User: The target is a DUF2188 domain-containing protein from Pseudomonadaceae.

Target sequence: MWDESLTKRYHVSFVRDGREFEFEAEDESMSEARAWSHVARHLHIPTHDLRGYQKRYHTIRRNVEAHNVQDVSFRAVGAGD

Starting antibody Fv, numbered sequentially along each chain: VH: QVQLQESGPGLVKPSETLSLTCTVSGFSMSGNDIHWVRQAPGKGLEWLGVIDSGGDPDYNTPFTSRLTISVDTSKNQFSLKLSSVTAADTAVYYCARADDDVLDHWGQGTLVTVSS VL: EIVLTQSPDFQSVTPKEKVTITCRASQSVRPYLHWYQQKPDQSPKLLIKHASTLLSGIPSRFSGSGSGTDFTLTINSLEAEDAATYYCQQGESQRITFGQGTKLEIK

Co-folded model of the target and the binder:
């Protein structure tokens, strides 16, 4: 296992019901799929099953989309602040 | 740096089991799925299946009776076994990392030839 | 299964010309349609994700468009190095599928 990741801070943005939202999140390896997971946690949408395993990213994204969320994006804190 | 490397025997006899390993590094396996894709010589890409870090596979329908995909997270390894092979299973086999549904990093591929 | 049909299967093209490749899905894949380039003896390389988002390091002559069932990959001024096979892939279903491929060769 190669583990040289460092936790960084990000601005995470999304649109819900036509309104724009932004919050900060930390991640070692941020990606679009992980940004959807951060939105899920922000909105209290489950990201883990009852056994404690993380749900597949596809499932998480669909669950977030079902809450009328779209246009999820992210940028590192300090980039364009 | 994200790396995926397929390995296994280059030659498999008909009716036997094809067995491959994908060794990964440079990313956390948590939250990333691994897909297996193959390509017969001169042909297109064929999706075989996917597995997540929790060990839950999903298989392309034609392969459900012959294909097993597994993971050993302590070794950063994914495995593919395809039983009862024929010449039609001759292909380059790839493993690839997915960010959700997008295969953003691919291994180099390994050719497996099924021949007597 | 979501079937992706590309057109054309093959095209011989002159450098500097505009090339258009289409991908049609058997049902809506919304924006979850991705494009890959594969050169001989190489692994596929992701070019465009979500129909139109160009990956970092990919030349700006590549662009993608479409939604739902009809998608297009465009190369606005073909370079010799763009000779390759191009595949579309849908990610709407957890069981992803690929188009059959479009091979581009240089005249």
């Amino acid at each position: 296992m190669w583990d040289e990741s460092l936790t960084k801070r990000y601005h995470v943005s999304f649109v819900r019901d036509g309104r724009e939202f932004e919050f900060e999140a930390e991640d070692e390896s941020m990606s679009e799929a992980r940004a959807w997971s951060h939105v899920a946690r922000h909105l209290h949408i489950p990201t883990h099953d009852l056994r404690g395993y993380q749900k597949r990213y596809h499932t998480i994204r669909r669950n977030v989309e079902a809450h009328n969320v779209q246009d999820v994006s992210f940028r590192a804190v300090g980039a364009g602040d | 740096q994200v790396q995926l490397q397929e390995s296994g025997p280059g030659l498999v006899k008909p009716s036997e089991t094809l067995s491959l390993t994908c060794t990964v590094s440079g990313f956390s396996m948590s939250g990333n799925d691994i897909h297996w894709v193959r390509q017969a010589p001169g042909k297109g890409l064929e999706w075989l299946g996917v597995i997540d870090s929790g060990g839950d596979p999903d298989y392309n329908t034609p392969f459900t009776s012959r294909l097993t995909i597994s993971v050993d997270t302590s070794k950063n390894q994914f495995s593919l076994k395809l039983s009862s092979v024929t010449a039609a299973d001759t292909a380059v086999y790839y493993c690839a990392r997915a960010d959700d549904d997008v295969l953003d990093h691919w291994g180099q591929g390994t050719l497996v030839t099924v021949s007597s | 299964e979501i079937v992706l049909t590309q057109s054309p299967d093959f095209q011989s093209v002159t450098p500097k010309e505009k090339v258009t490749i289409t991908c049609r899905a058997s049902q809506s894949v919304r924006p979850y349609l991705h494009w890959y380039q594969q050169k001989p003896d190489q692994s596929p390389k992701l070019l465009i994700k979500h129909a139109s988002t160009l990956l970092s390091g990919i030349p700006s002559r590549f662009s993608g468009s479409g939604s739902g069932t009809d998608f297009t990959l465009t190369i606005n001024s073909l370079e010799a190095e763009d000779a390759a096979t191009y595949y579309c892939q849908q990610g709407e279903s957890q069981r992803i599928t690929f188009g059959q491929g479009t091979k581009l060769e240089i005249k």

Model: All structures and binding outcomes here are computed, not measured.

User: What happens with the heavy-chain substitution H:G26E plus the light-chain substitutions L:Y32F and L:G91F?

Model: H:G26 has no consistent target contact. L:Y32, in CDR-L1, hydrogen-bonds to target R61 and E65 and rests against R61, while L:G91 grazes target H58 and R61. This design is a far poorer predicted binder, with no reliable placement. Losing the hydroxyl or crowding the glycine site could be responsible.

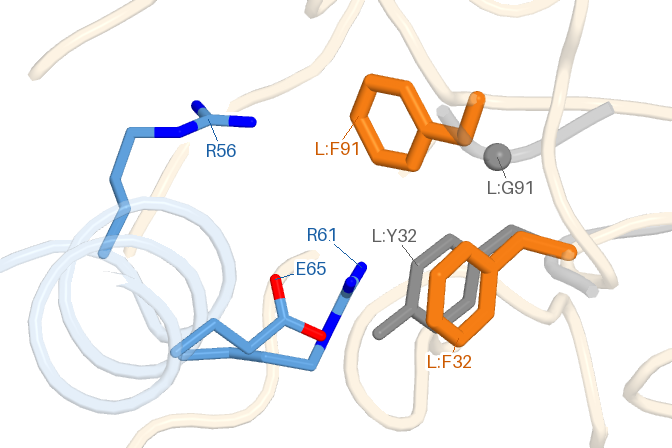
L:Y32F and L:G91F near target R56, R61 and E65, with old side chains gray, new ones orange and target residues blue. These views use one predicted model apiece and draw its polar contacts as dashes; a bond that most other predictions lack is treated as absent in the text.

User: How about H:D56E, L:R30N and L:Y32D?

Model: H:D56 forms a salt bridge with target R51. L:R30 pairs with target E65 but lies near the positive R61 and R62, and L:Y32 bonds to R61 and E65. The predicted loss is large, leaving the pose uncertain. Disrupting both partners of E65 may contribute.

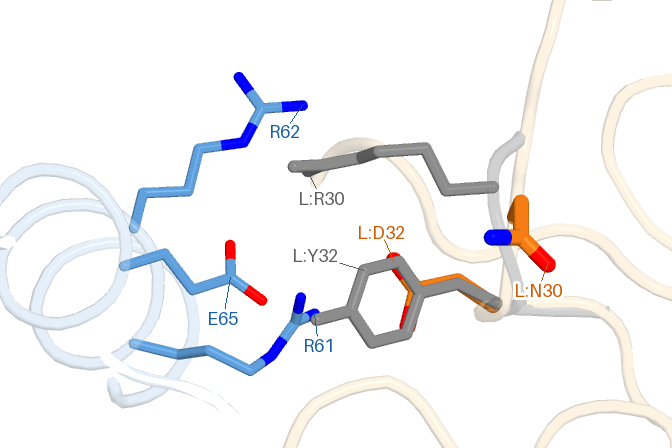
L:Y32D and L:R30N beside target R61, R62 and E65.

User: What does H:D101S do?

Model: H:D101, in CDR-H3, forms a salt bridge with target R61. Predicted binding is essentially unchanged, so the start remains the baseline. Serine hydrogen-bonds to target H58, while H:D100 exchanges contacts with target Y57 and H58 for a salt bridge to R62. Gains and losses seem to cancel.

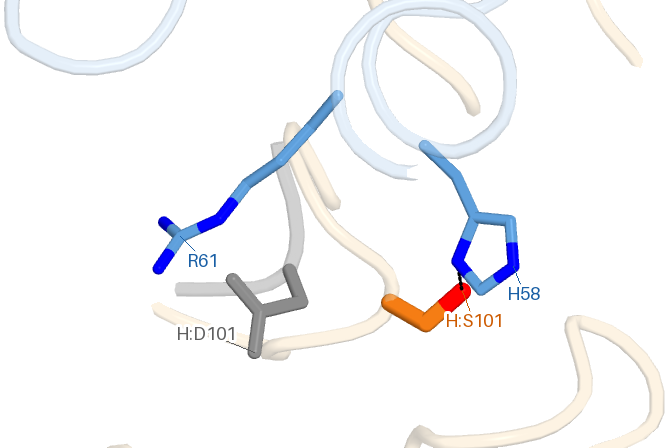
H:D101S with target H58 and R61.

User: And H:V102Y?

Model: H:V102 makes no lasting contact with the target. The design is predicted to bind about as well as the baseline and is not kept. Tyrosine lies against target E32 and hydrogen-bonds to it, but H:D100 lets go of target Y57 and H58, perhaps offsetting that.

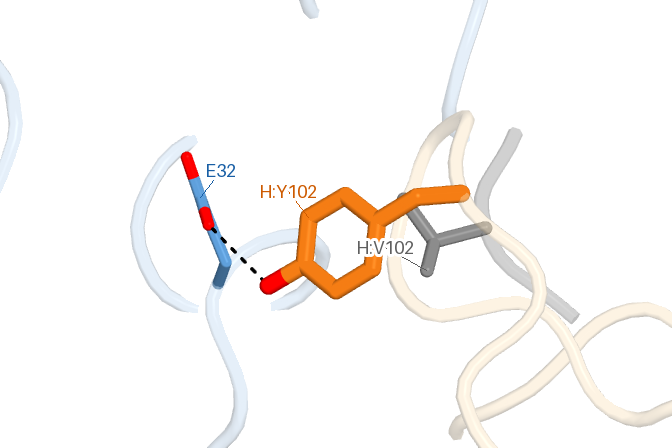
H:V102Y next to target E32.

User: What about H:S30Y, L:K49H and L:E92M together?

Model: H:S30 brushes target R34, Q54 and Y57. Framework residue L:K49 forms a salt bridge with target E32, and L:E92 holds target R62 through both charge and backbone. The modelled interface deteriorates sharply, with no dependable pose. Removing two charge pairs is a plausible cause.

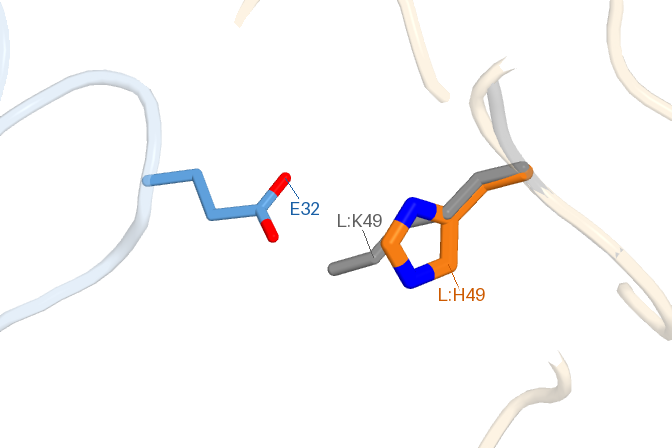
L:K49H beside target E32.

User: How does H:D33R fare?

Model: H:D33, in CDR-H1, forms a salt bridge with target R56. This design is expected to be a much weaker binder, and its placement is unresolved. Reversing the charge probably turns attraction into repulsion.

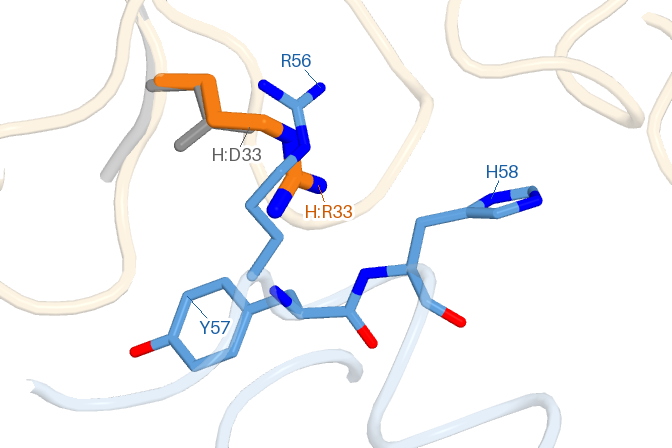
H:D33R near target R56, Y57 and H58.

User: What comes of H:V50E, L:Y32F and L:E92Y?

Model: H:V50 only skims target R56, L:Y32 bonds to target R61 and E65, and L:E92 pairs with target R62. The result is a large predicted loss, without a trustworthy pose. The missing hydroxyl and salt bridge may both matter, but their effects cannot be separated.

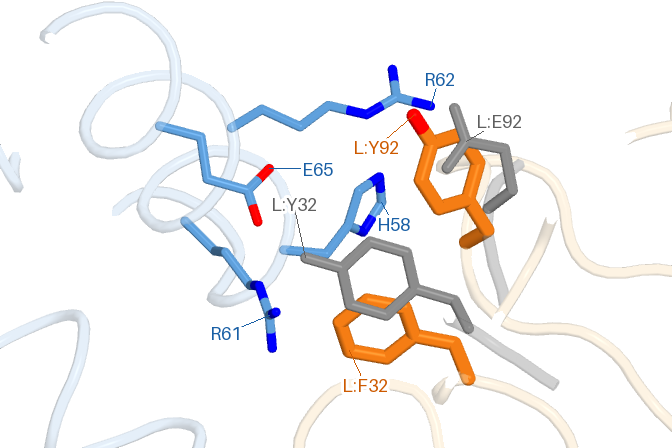
L:Y32F and L:E92Y with target H58, R61, R62 and E65.

User: And L:Y32Q alone?

Model: The tyrosine lies against target R61 and hydrogen-bonds to it and E65. With glutamine, the design is predicted to bind more weakly, and its contacts are uncertain. Glutamine can form hydrogen bonds, but probably cannot match the ring's packing and reach.

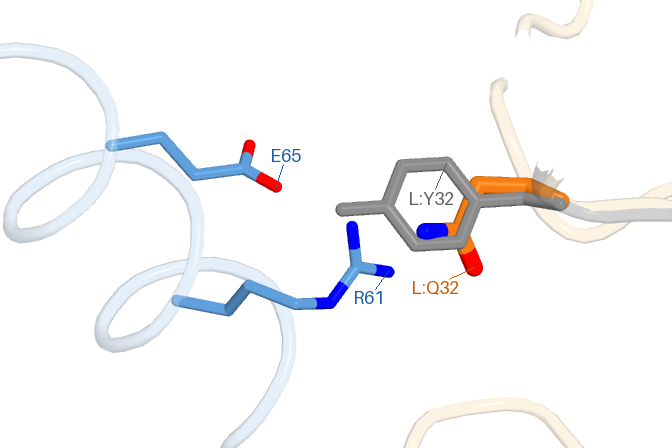
L:Y32Q beside target R61 and E65.

User: What about H:G26Y, H:D52Y and L:Q94R?

Model: H:G26 has no regular partner, H:D52 rests on target R56, and L:Q94 leans against target H58. The design is a far poorer predicted binder with no settled pose. Extra bulk near R56, or positive charge facing an arginine-rich surface, could explain it.

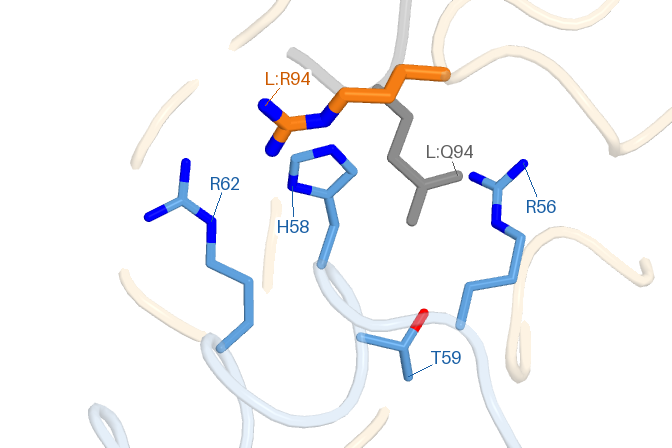
L:Q94R among target R56, H58, T59 and R62.

User: How does L:Y32T compare with the baseline?

Model: It replaces the same tyrosine that engages target R61 and E65. Predicted binding is much weaker, and no reliable arrangement emerges. Threonine has a hydroxyl but is presumably too short to reach those partners.

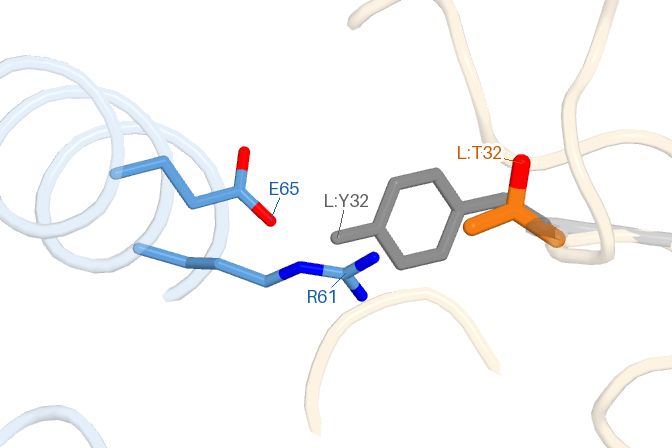
L:Y32T with target R61 and E65.

User: What follows from H:G54I, H:D100N and H:V102Y?

Model: H:G54 and H:V102 lack stable contacts. H:D100 sits against target Y57, H58 and R61, with a hydrogen bond to H58 and a salt bridge to R61. The modelled interface improves, and this design becomes the baseline.

H:I54 grazes target Q54, H:N100 rests on target A33, and H:Y102 packs and hydrogen-bonds with target E32. Elsewhere, H:D56 gains a salt bridge to target R56. Because H:V102Y alone makes little difference, the gain probably needs at least one of the other substitutions.

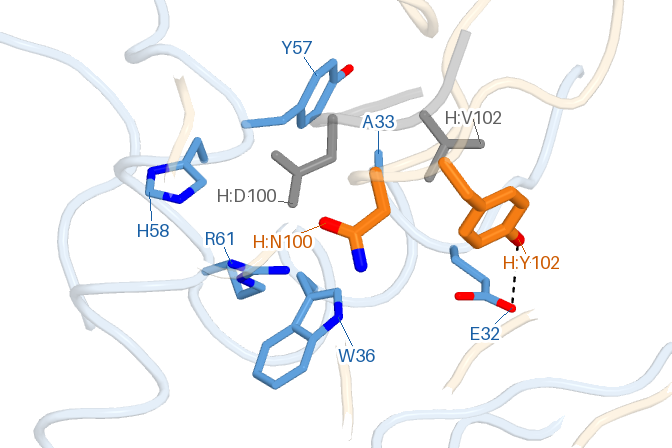
H:D100N and H:V102Y with target E32, A33, W36, Y57, H58 and R61.

User: From there, what does H:Y102K do?

Model: H:Y102 touches target E32 through packing and a hydrogen bond. The lysine design is predicted to bind more tightly and takes over as the baseline. H:K102 forms a salt bridge with E32, suggesting that this glutamate prefers an opposite charge to a neutral donor.

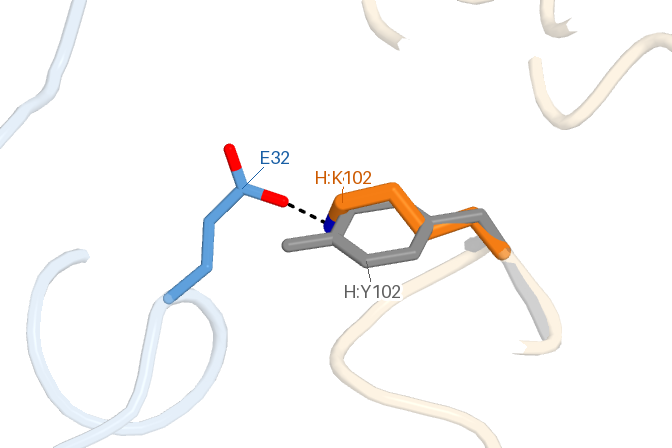
H:Y102K next to target E32.

User: And L:Y32R?

Model: In this baseline, L:Y32 lies against target R61 and E65 and hydrogen-bonds to E65. Arginine brings a large predicted loss and an uncertain pose. It could in principle pair with E65, but lost ring packing and repulsion from R61 probably dominate.

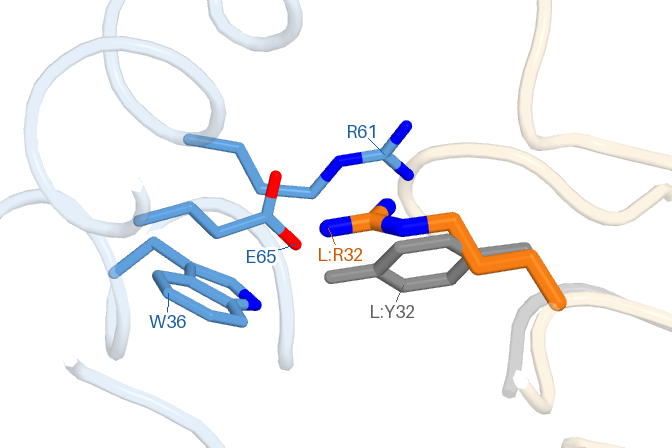
L:Y32R near target W36, R61 and E65.

User: What does H:D101S do on the current baseline?

Model: H:D101 still pairs with target R61, but now also sits near the negative target E32. The design is expected to be a stronger binder and is carried forward. Serine only brushes target H58, while H:N100 gains a hydrogen bond to E32. Relief of a repulsion not seen in the starting design may explain why the same substitution is neutral there.

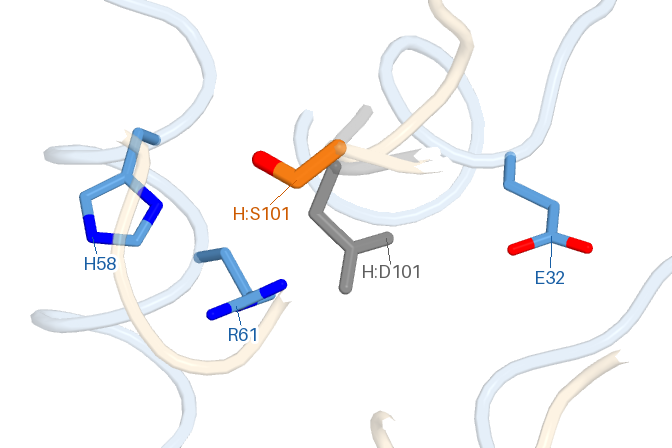
H:D101S with target E32, H58 and R61.

User: How about H:S30W, H:K102N and L:G91W?

Model: H:S30 now hydrogen-bonds to target R34 and Y57, H:K102 pairs with target E32, and the L:G91 backbone bonds to target R61. The modelled interface deteriorates greatly, leaving no credible pose. The lost charge and two bulky rings at small sites are all possible causes.

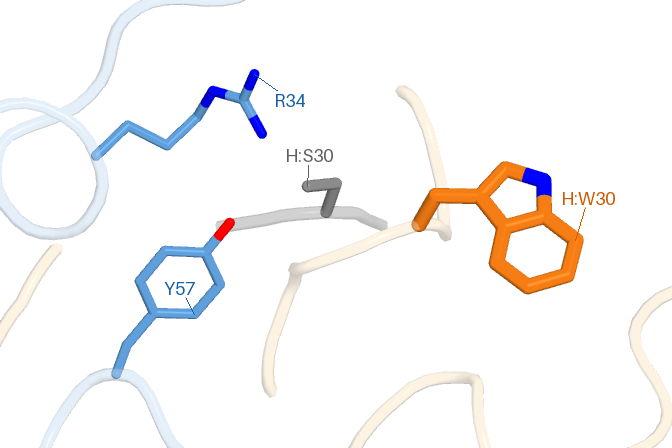
H:S30W beside target R34 and Y57.

User: Which design is best overall, and what does this target want?

Model: The best carries H:G54I, H:D100N, H:D101S and H:V102K relative to the start, and is a far better predicted binder.

Its sequence: VH: QVQLQESGPGLVKPSETLSLTCTVSGFSMSGNDIHWVRQAPGKGLEWLGVIDSIGDPDYNTPFTSRLTISVDTSKNQFSLKLSSVTAADTAVYYCARADNSKLDHWGQGTLVTVSS VL: EIVLTQSPDFQSVTPKEKVTITCRASQSVRPYLHWYQQKPDQSPKLLIKHASTLLSGIPSRFSGSGSGTDFTLTINSLEAEDAATYYCQQGESQRITFGQGTKLEIK

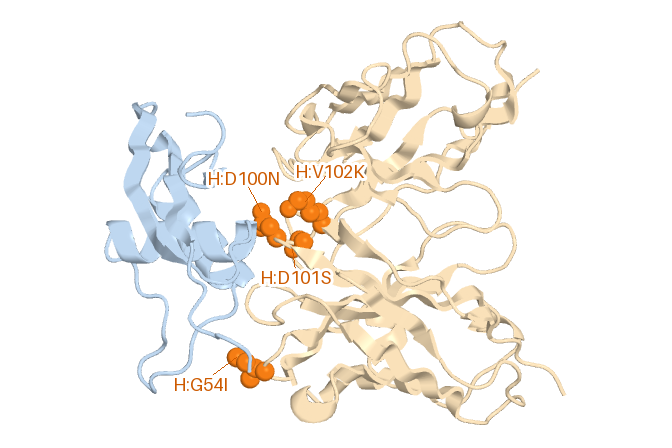
The whole complex, with the target pale blue, the binder pale orange and side chains that differ from the start as orange spheres.

The predictions favor surrounding target E32 with positive charges and hydrogen-bond donors: H:K102, L:K49, H:N100 and L:H50. In that setting, neutral H:S101 is preferred to aspartate.

Along the target's arginine-rich stretch, they favor acidic and polar partners, with H:D56 and L:Q94 at R56, and L:E92 at R62. Tyrosine at L:32, against target R61 and E65, outperforms every single replacement tried. Small H:S30 and L:G91 also supply hydrogen bonds, although the case against enlarging them rests only on combined substitutions.

For predicted binding, the things to avoid are replacing L:Y32, putting arginine at H:33, and combining bulky substitutions with the loss of salt bridges to target E32 or R62.